The target is the cyanobacterial nitrogen regulatory protein PII. Its site combines a helical surface, where hydrophobic and charged side chains mix, with a neighbouring loop.

Target sequence: MLQPVKKVEIIVSYLEVPAVLKILKKNSIRGYTVINNVSGSGEHGYSGDDLITNSYIMIICTDLEMAEKLSNAMQPLLKKLGGIFIITDAQWIAH

The starting binder is a nanobody: QVQLQESGGGLEQPGGSLRLSCATSGVTRNILRLGWYRQAPGKQRELVATFLGLYYPDYADFVEGRFTISRDNAKNTVYLQMNGLRPEDTAVYYCHAEVFRARTGREEDYWGQGTQVTVSS

Here is the predicted structure of the unmutated complex.
Amino acid sequence: MLQPVKKVEIIVSYLEVPAVLKILKKNSIRGYTVINNVSGSGEHGYSGDDLITNSYIMIICTDLEMAEKLSNAMQPLLKKLGGIFIITDAQWIAH
Amino acid sequence: QVQLQESGGGLEQPGGSLRLSCATSGVTRNILRLGWYRQAPGKQRELVATFLGLYYPDYADFVEGRFTISRDNAKNTVYLQMNGLRPEDTAVYYCHAEVFRARTGREEDYWGQGTQVTVSS
């Protein structure tokens, strides 16, 4: 059956993934997906080293409160270093 | 080439303080981790505190708020302020950097020579 959730998507430099994963752990988020070697263009995009890429991290949050807590925990890193943090509505197969 | 040199170790009383310094050279924007490990005789080297990426500090649980990691980019130096020292903090403290080498696509670890911290019992 389908249940409503919040999908969180994060894009940061590969070098900052360890910090993001620590933030997830401190907020009791154990499930996430990481895709490395992500290319793109934006205001905070290319670092100037053609071999340093971004990473995409996806997290399913059970509700908005969880997603907002993660947003707040991520804000200091994003303000200093840039990156993308978005929350979207989704449905997932509860099992 | 990345070079790490520690200083600031010594002998202290329980409850005392020390500040460790690690002078870095060859440090680049390609750093995944920069911080401190320690090794007591007969034990494995263990994390004390490290920056994850540029700014996010991570501490081992045994630190219990007693140590603070910081950096001074103008001096290319990372510090460990150690307060509330206990006899069990006696160890050699190593500066550590994990660097992503774009040319090889590998993560490489660099270590200093270590500085001794001894806390009397």

Every structure and outcome here is computed by a prediction model, and none is measured in an assay. Numbering runs sequentially along each chain, not by an antibody scheme. Each mutant is made from the parent, the best design so far.

## Mutant 1

Does R29G/L32Y retain, exceed or fall short of the parent's binding?

Prediction: It falls short. In CDR1, glycine removes Arg29's light touch on target Leu15 and Ser47, while Tyr32 keeps leucine's contacts with target Tyr14, Leu15 and Pro18. Binder Asn30 gains packing against Leu15. The ring may fit less well, or glycine may loosen the loop.

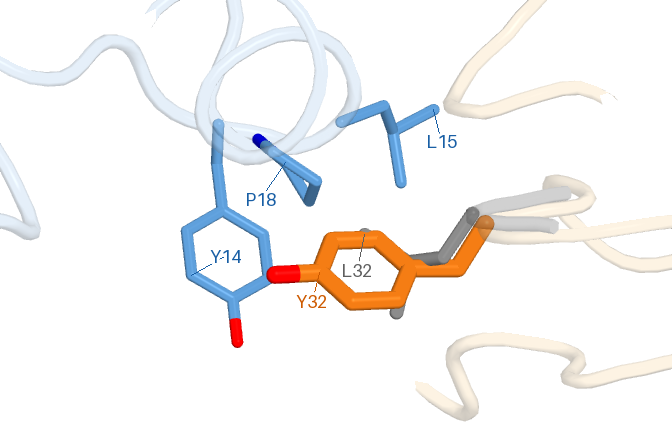
L32Y beside target Tyr14, Leu15 and Pro18, with the old side chain gray, the new one orange and target residues blue. Each close-up shows one of several predicted models, with close polar atoms joined by dashes; the text follows the consensus of the predictions, so the two can differ.

## Mutant 2

Would N30G/L54R/F100Y strengthen the binder's grip?

Prediction: No, it weakens the grip greatly. In the parent, Asn30 meets target Ile52, Leu54 meets target Glu16 and Leu81, and Phe100 rests against target Tyr14 and Ile52. With every CDR changed, the model cannot place the binder reliably, and no single change can be blamed.

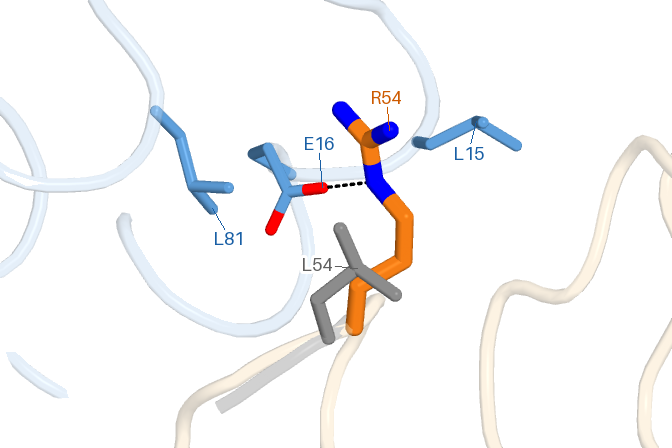
L54R near target Leu15, Glu16 and Leu81.

## Mutant 3

Is Y55K/R103T an improvement over the parent?

Prediction: No, it is a large step backward. Tyr55 in CDR2 lies against target Lys80 and Leu81, whereas Arg103 in CDR3 only grazes target Leu51. The mutant has no dependable placement, plausibly because Lys55 gives up a packing ring and brings positive charge near Lys80.

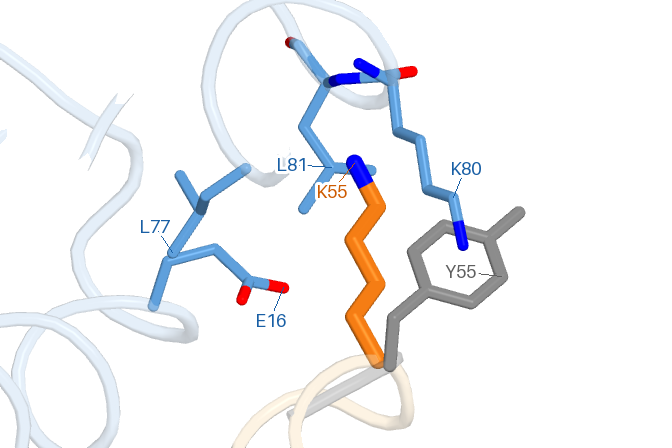
Y55K overlaid on the parent's pose, with target Glu16, Leu77, Lys80 and Leu81.

## Mutant 4

Would L52I be expected to raise or lower binding?

Prediction: Lower it, most likely. This CDR2 position still contacts target Pro18, Ala19 and Lys22. However, binder Leu32 loses target Tyr14 and Pro18, and binder Arg33 also loses Pro18. Isoleucine branches closer to the backbone, which may shift the binder enough to disturb CDR1.

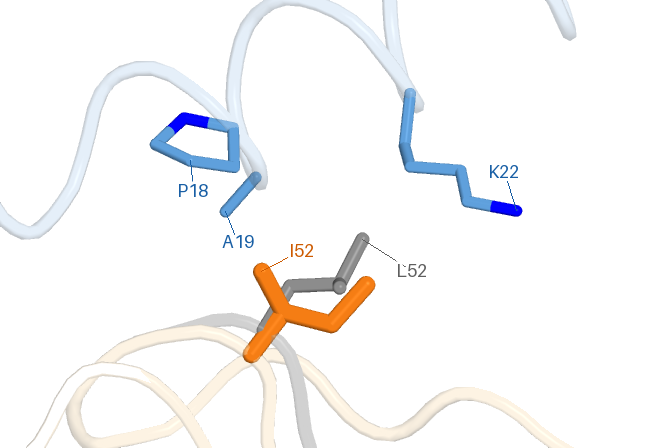
L52I against target Pro18, Ala19 and Lys22.

## Mutant 5

Does L54R improve, impair or maintain binding?

Prediction: It likely improves binding. Arg54 in CDR2 keeps the backbone hydrogen bond to target Glu16 but gives up leucine's packing against target Leu81. A positive charge near the glutamate may help, although no salt bridge appears. This mutant becomes the parent.

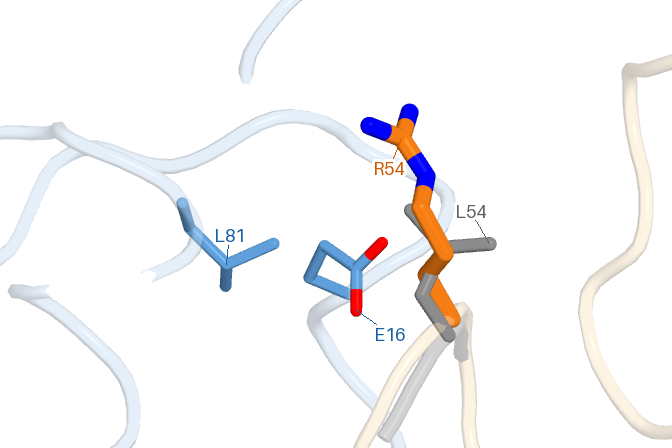
L54R beside target Glu16 and Leu81.

## Mutant 6

Is there any binding penalty from N30Q/L32A?

Prediction: Yes, there is a penalty. Gln30, like asparagine, only skims the target. Ala32 trades leucine's packing against target Tyr14, Leu15 and Pro18 for a faint touch on Leu15, and binder Glu107 loses its hydrogen bond to Tyr14. Alanine is probably too short for this patch.

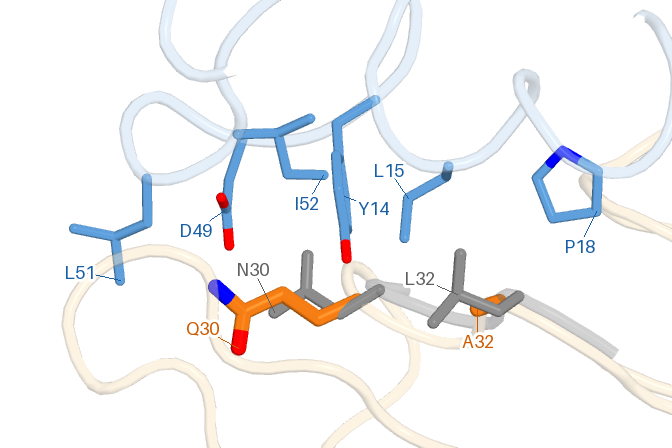
N30Q/L32A with target Tyr14, Leu15, Pro18, Leu51 and Ile52.

## Mutant 7

Does L32V/R54H/F100W retain, exceed or fall short of the parent's binding?

Prediction: It falls far short. The shorter Val32 only brushes target Leu15 and Pro18, and Trp100 keeps target Tyr14 but loses Ile52. His54 adds a hydrogen bond to target Glu16 and packing against Leu81, while binder Tyr55 reaches target Leu77. The lost hydrophobic contacts may outweigh these gains.

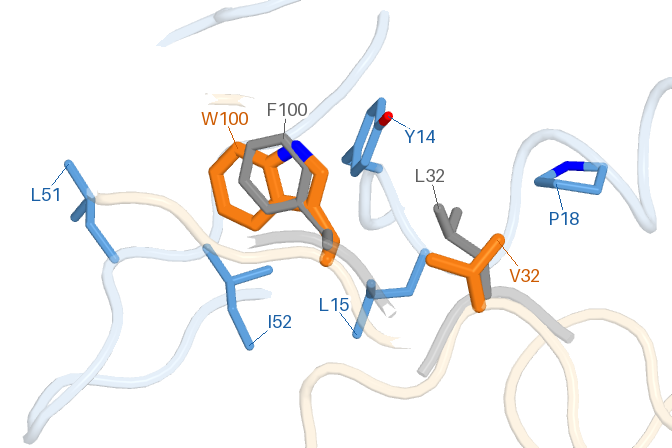
L32V/F100W with target Tyr14, Leu15, Pro18, Leu51 and Ile52.

## Mutant 8

Would N30G/R101N strengthen the binder's grip?

Prediction: Yes, it strengthens binding. Binder position 30 grazes target Leu15 and Ile52 before and after, and position 101 in CDR3 makes no lasting contact, so the contacts do not explain the gain. Both changes carry forward. Because the parent now holds N30G and L54R, F100Y becomes the main suspect in mutant 2.

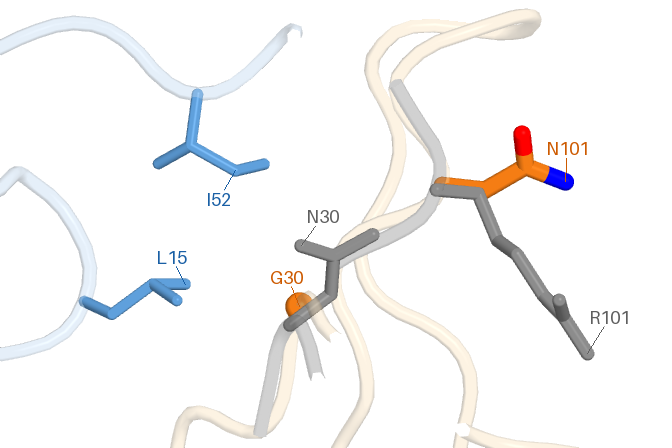
N30G/R101N with target Leu15 and Ile52.

## Mutant 9

Is Y56F/D58M an improvement over the parent?

Prediction: No, it is a major setback. In the parent's CDR2, Tyr56 covers target Ala19, Lys22 and Ile23, and Asp58 forms a salt bridge with Lys22. The mutant cannot be placed with confidence. Methionine cannot pair with lysine's charge, a likely cause, though the missing tyrosine hydroxyl may also matter.

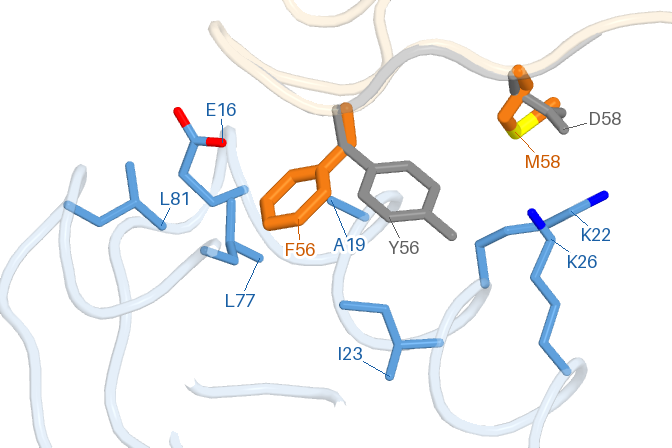
Y56F/D58M overlaid on the parent's pose, near target Ala19, Lys22, Ile23 and Lys26.

## Mutant 10

Would I31P/Y55P be expected to raise or lower binding?

Prediction: Lower it sharply, most likely. The parent's Ile31 only brushes target Leu15, while its Tyr55 presses against target Lys80 and Leu81. No reliable complex emerges. The prolines remove backbone hydrogen-bond donors and may distort CDR1 and CDR2, and the tyrosine ring is lost again.

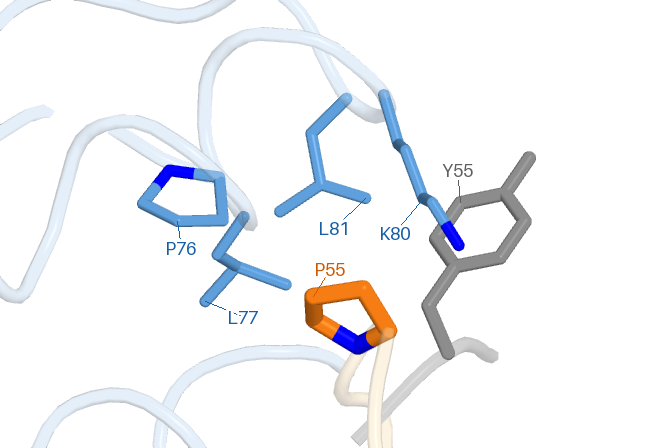
Y55P overlaid on the parent's pose, with target Pro76, Leu77, Lys80 and Leu81.

## Mutant 11

Does V99I improve, impair or maintain binding?

Prediction: It likely maintains binding. Neither side chain at this CDR3 position makes lasting contact with the target, so the extra carbon presumably adds nothing to the interface. The parent keeps valine.

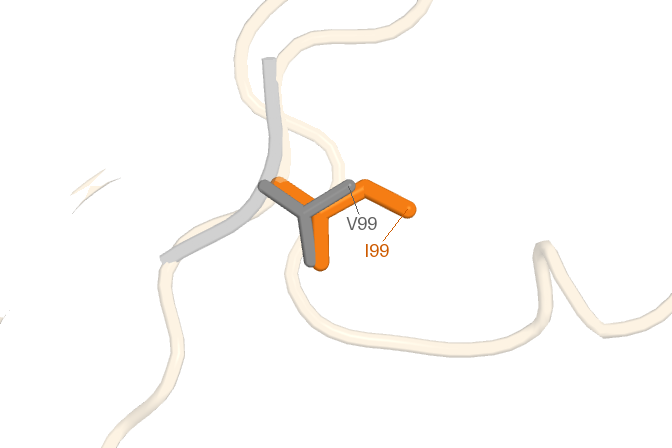
V99I, with no target residue close enough to draw.

## Mutant 12

Is there any binding penalty from I31R/R33T?

Prediction: Yes, a heavy one. In the parent's CDR1, Ile31 lightly touches target Leu15 and Arg33 leans on target Pro18. The mutant's placement is uncertain. Threonine may be too short to reach Pro18, or a charge at position 31 may unsettle the loop.

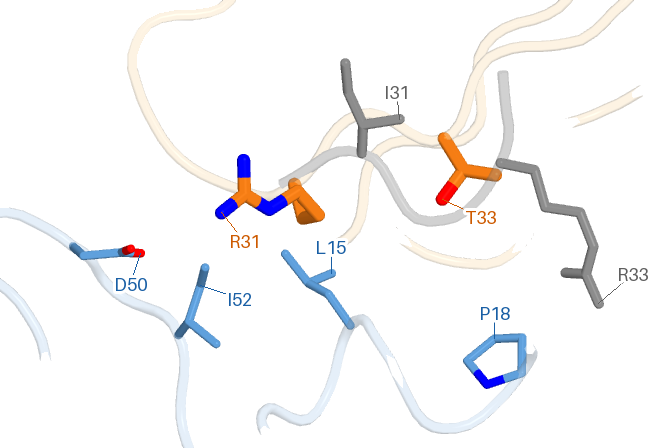
I31R/R33T with target Leu15, Pro18, Asp50 and Ile52.

## Mutant 13

Does L32I/G53L/F100E retain, exceed or fall short of the parent's binding?

Prediction: It falls far short. The parent's Leu32 and Phe100 both lie against target Tyr14, and its Gly53 sits close to target Leu15 and Glu16. The model finds no convincing fit for the mutant. Altered branching at 32, crowding at 53 and a charge replacing the ring at 100 could each contribute.

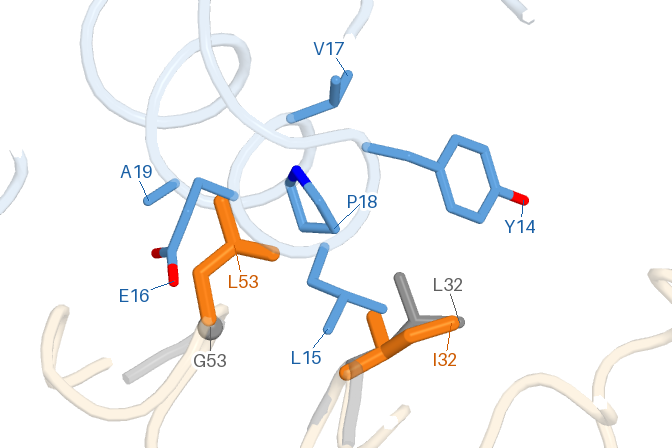
L32I/G53L overlaid on the parent's pose, with target Tyr14 through Ala19.

## Mutant 14

Would P57I/R106K/E107N strengthen the binder's grip?

Prediction: Yes, it tightens the grip. Asn107 in CDR3 keeps glutamate's hydrogen bond to target Tyr14 and also packs against that residue. Binder positions 57 and 106 have no lasting contact before or after. The shorter, neutral amide may sit better by the ring, but its effect is not isolated. All three changes join the parent.

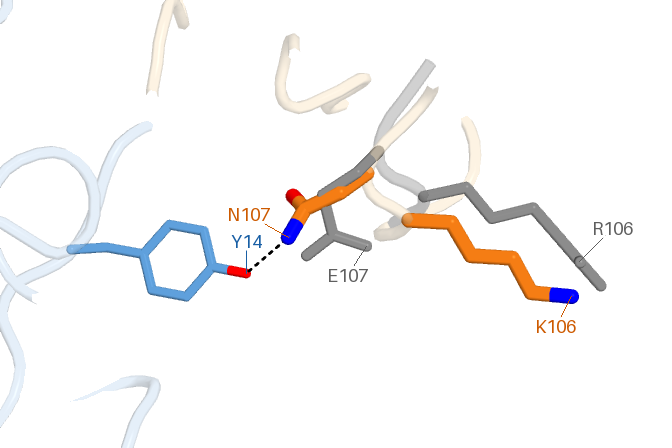
R106K/E107N with target Tyr14.

## Mutant 15

Is L52Q/Y56M an improvement over the parent?

Prediction: No, it is a long step backward. Binder Leu52 and Tyr56 together cover target Pro18, Ala19, Lys22 and Ile23, and without them no trustworthy placement remains. Polar glutamine probably suits this largely nonpolar surface poorly, and flexible methionine lacks tyrosine's flat face.

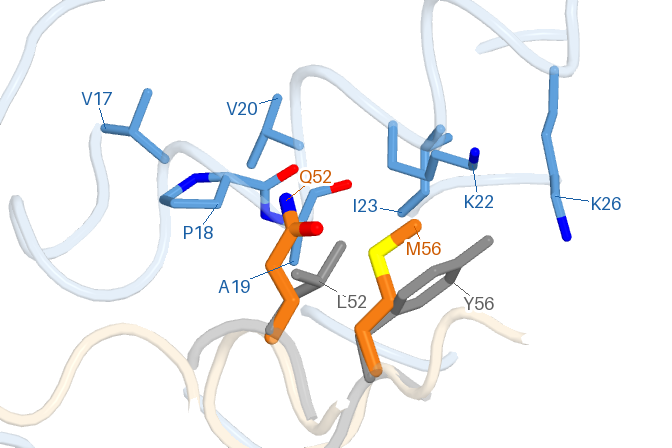
L52Q/Y56M overlaid on the parent's pose, near target Pro18, Ala19, Lys22 and Ile23.

## Mutant 16

Would L52G/R54Y be expected to raise or lower binding?

Prediction: Lower it greatly, most likely. Glycine removes the side chain resting on target Pro18, Ala19 and Lys22, and the binder's position becomes uncertain. Tyr54 could in principle keep the backbone bond to target Glu16, but loses arginine's charge. Either loss may contribute.

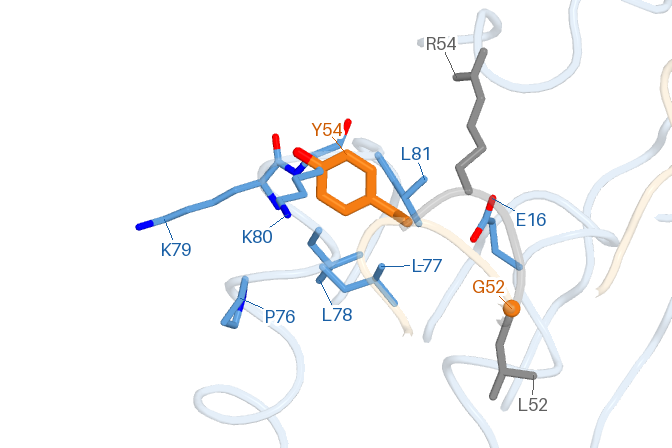
L52G/R54Y overlaid on the parent's pose, with target Glu16 and Pro76 through Leu81.

## Mutant 17

Does D58H improve, impair or maintain binding?

Prediction: It likely impairs binding severely. Binder Asp58 packs against target Lys22 and pairs with its charge, whereas the histidine mutant has no reliable placement. This lone change suggests that the salt bridge is central, in agreement with mutant 9.

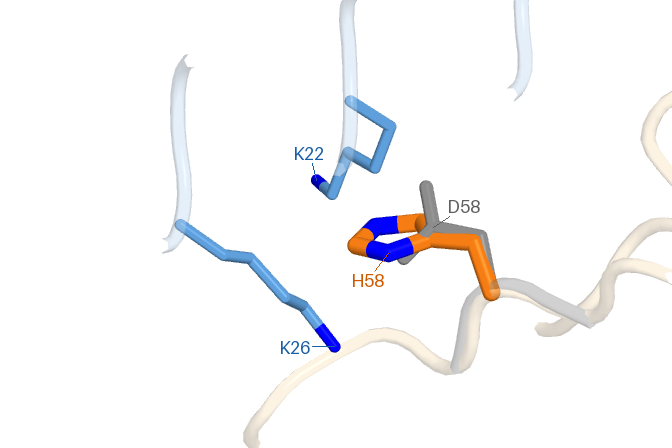
D58H overlaid on the parent's pose, with target Lys22 and Lys26.

## Mutant 18

Is there any binding penalty from L52V/Y56D?

Prediction: Yes, a large one. Valine shortens the side chain that meets target Pro18, Ala19 and Lys22, while aspartate puts a small charged group where a ring covers target Ala19, Lys22 and Ile23. No convincing complex results, probably because too much nonpolar packing is lost.

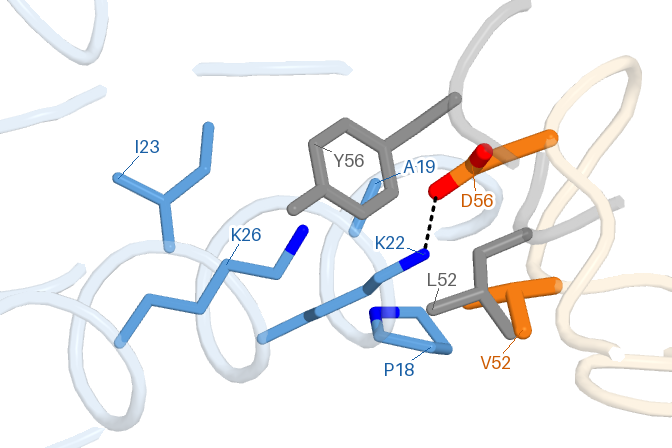
L52V/Y56D with target Pro18, Ala19, Lys22, Ile23 and Lys26.

## The best design

Mutant 14 is the best overall, carrying N30G/L54R/P57I/R101N/R106K/E107N. Its predicted binding is far better than the starting design's, and its interface is modelled with confidence.

Final sequence: QVQLQESGGGLEQPGGSLRLSCATSGVTRGILRLGWYRQAPGKQRELVATFLGRYYIDYADFVEGRFTISRDNAKNTVYLQMNGLRPEDTAVYYCHAEVFNARTGKNEDYWGQGTQVTVSS

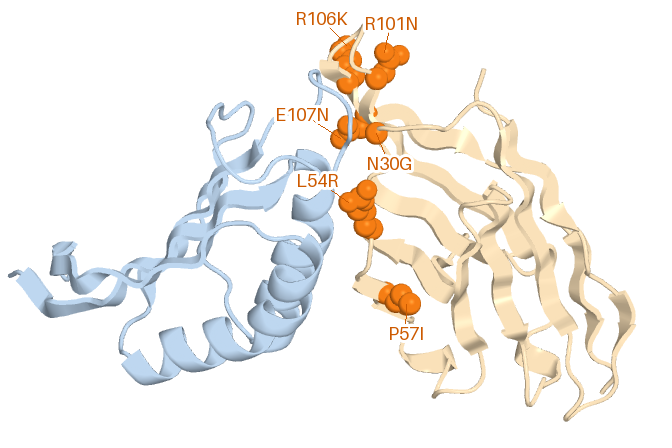
The final complex, with the target pale blue, the binder pale orange and side chains that differ from the start as orange spheres.

## What this target wants

The predictions favor close nonpolar packing along the target helix, backed by a charge pair. In CDR2, that means Leu52 against target Pro18 and Ala19, Tyr56 over target Ala19 and Ile23, and acidic Asp58 at target Lys22. Aromatic Tyr55 covers target Lys80 and Leu81, and arginine is preferred to leucine at binder position 54, near target Glu16.

Around target Tyr14, the predictions favor binder Leu32 and Phe100, with a hydrogen-bonding side chain at 107, asparagine in the best design. At the target loop, binder Phe100 meets Ile52, binder Ala102 meets Leu51, and binder Arg29 forms a salt bridge with Asp49.

The clearest things to avoid are replacing binder Asp58 and reshaping Leu52, where even isoleucine lowers predicted binding. Mutants with several changes also argue, less directly, against resizing Leu32, altering the aromatic residues at 55, 56 and 100, or replacing Ile31 and Arg33 together.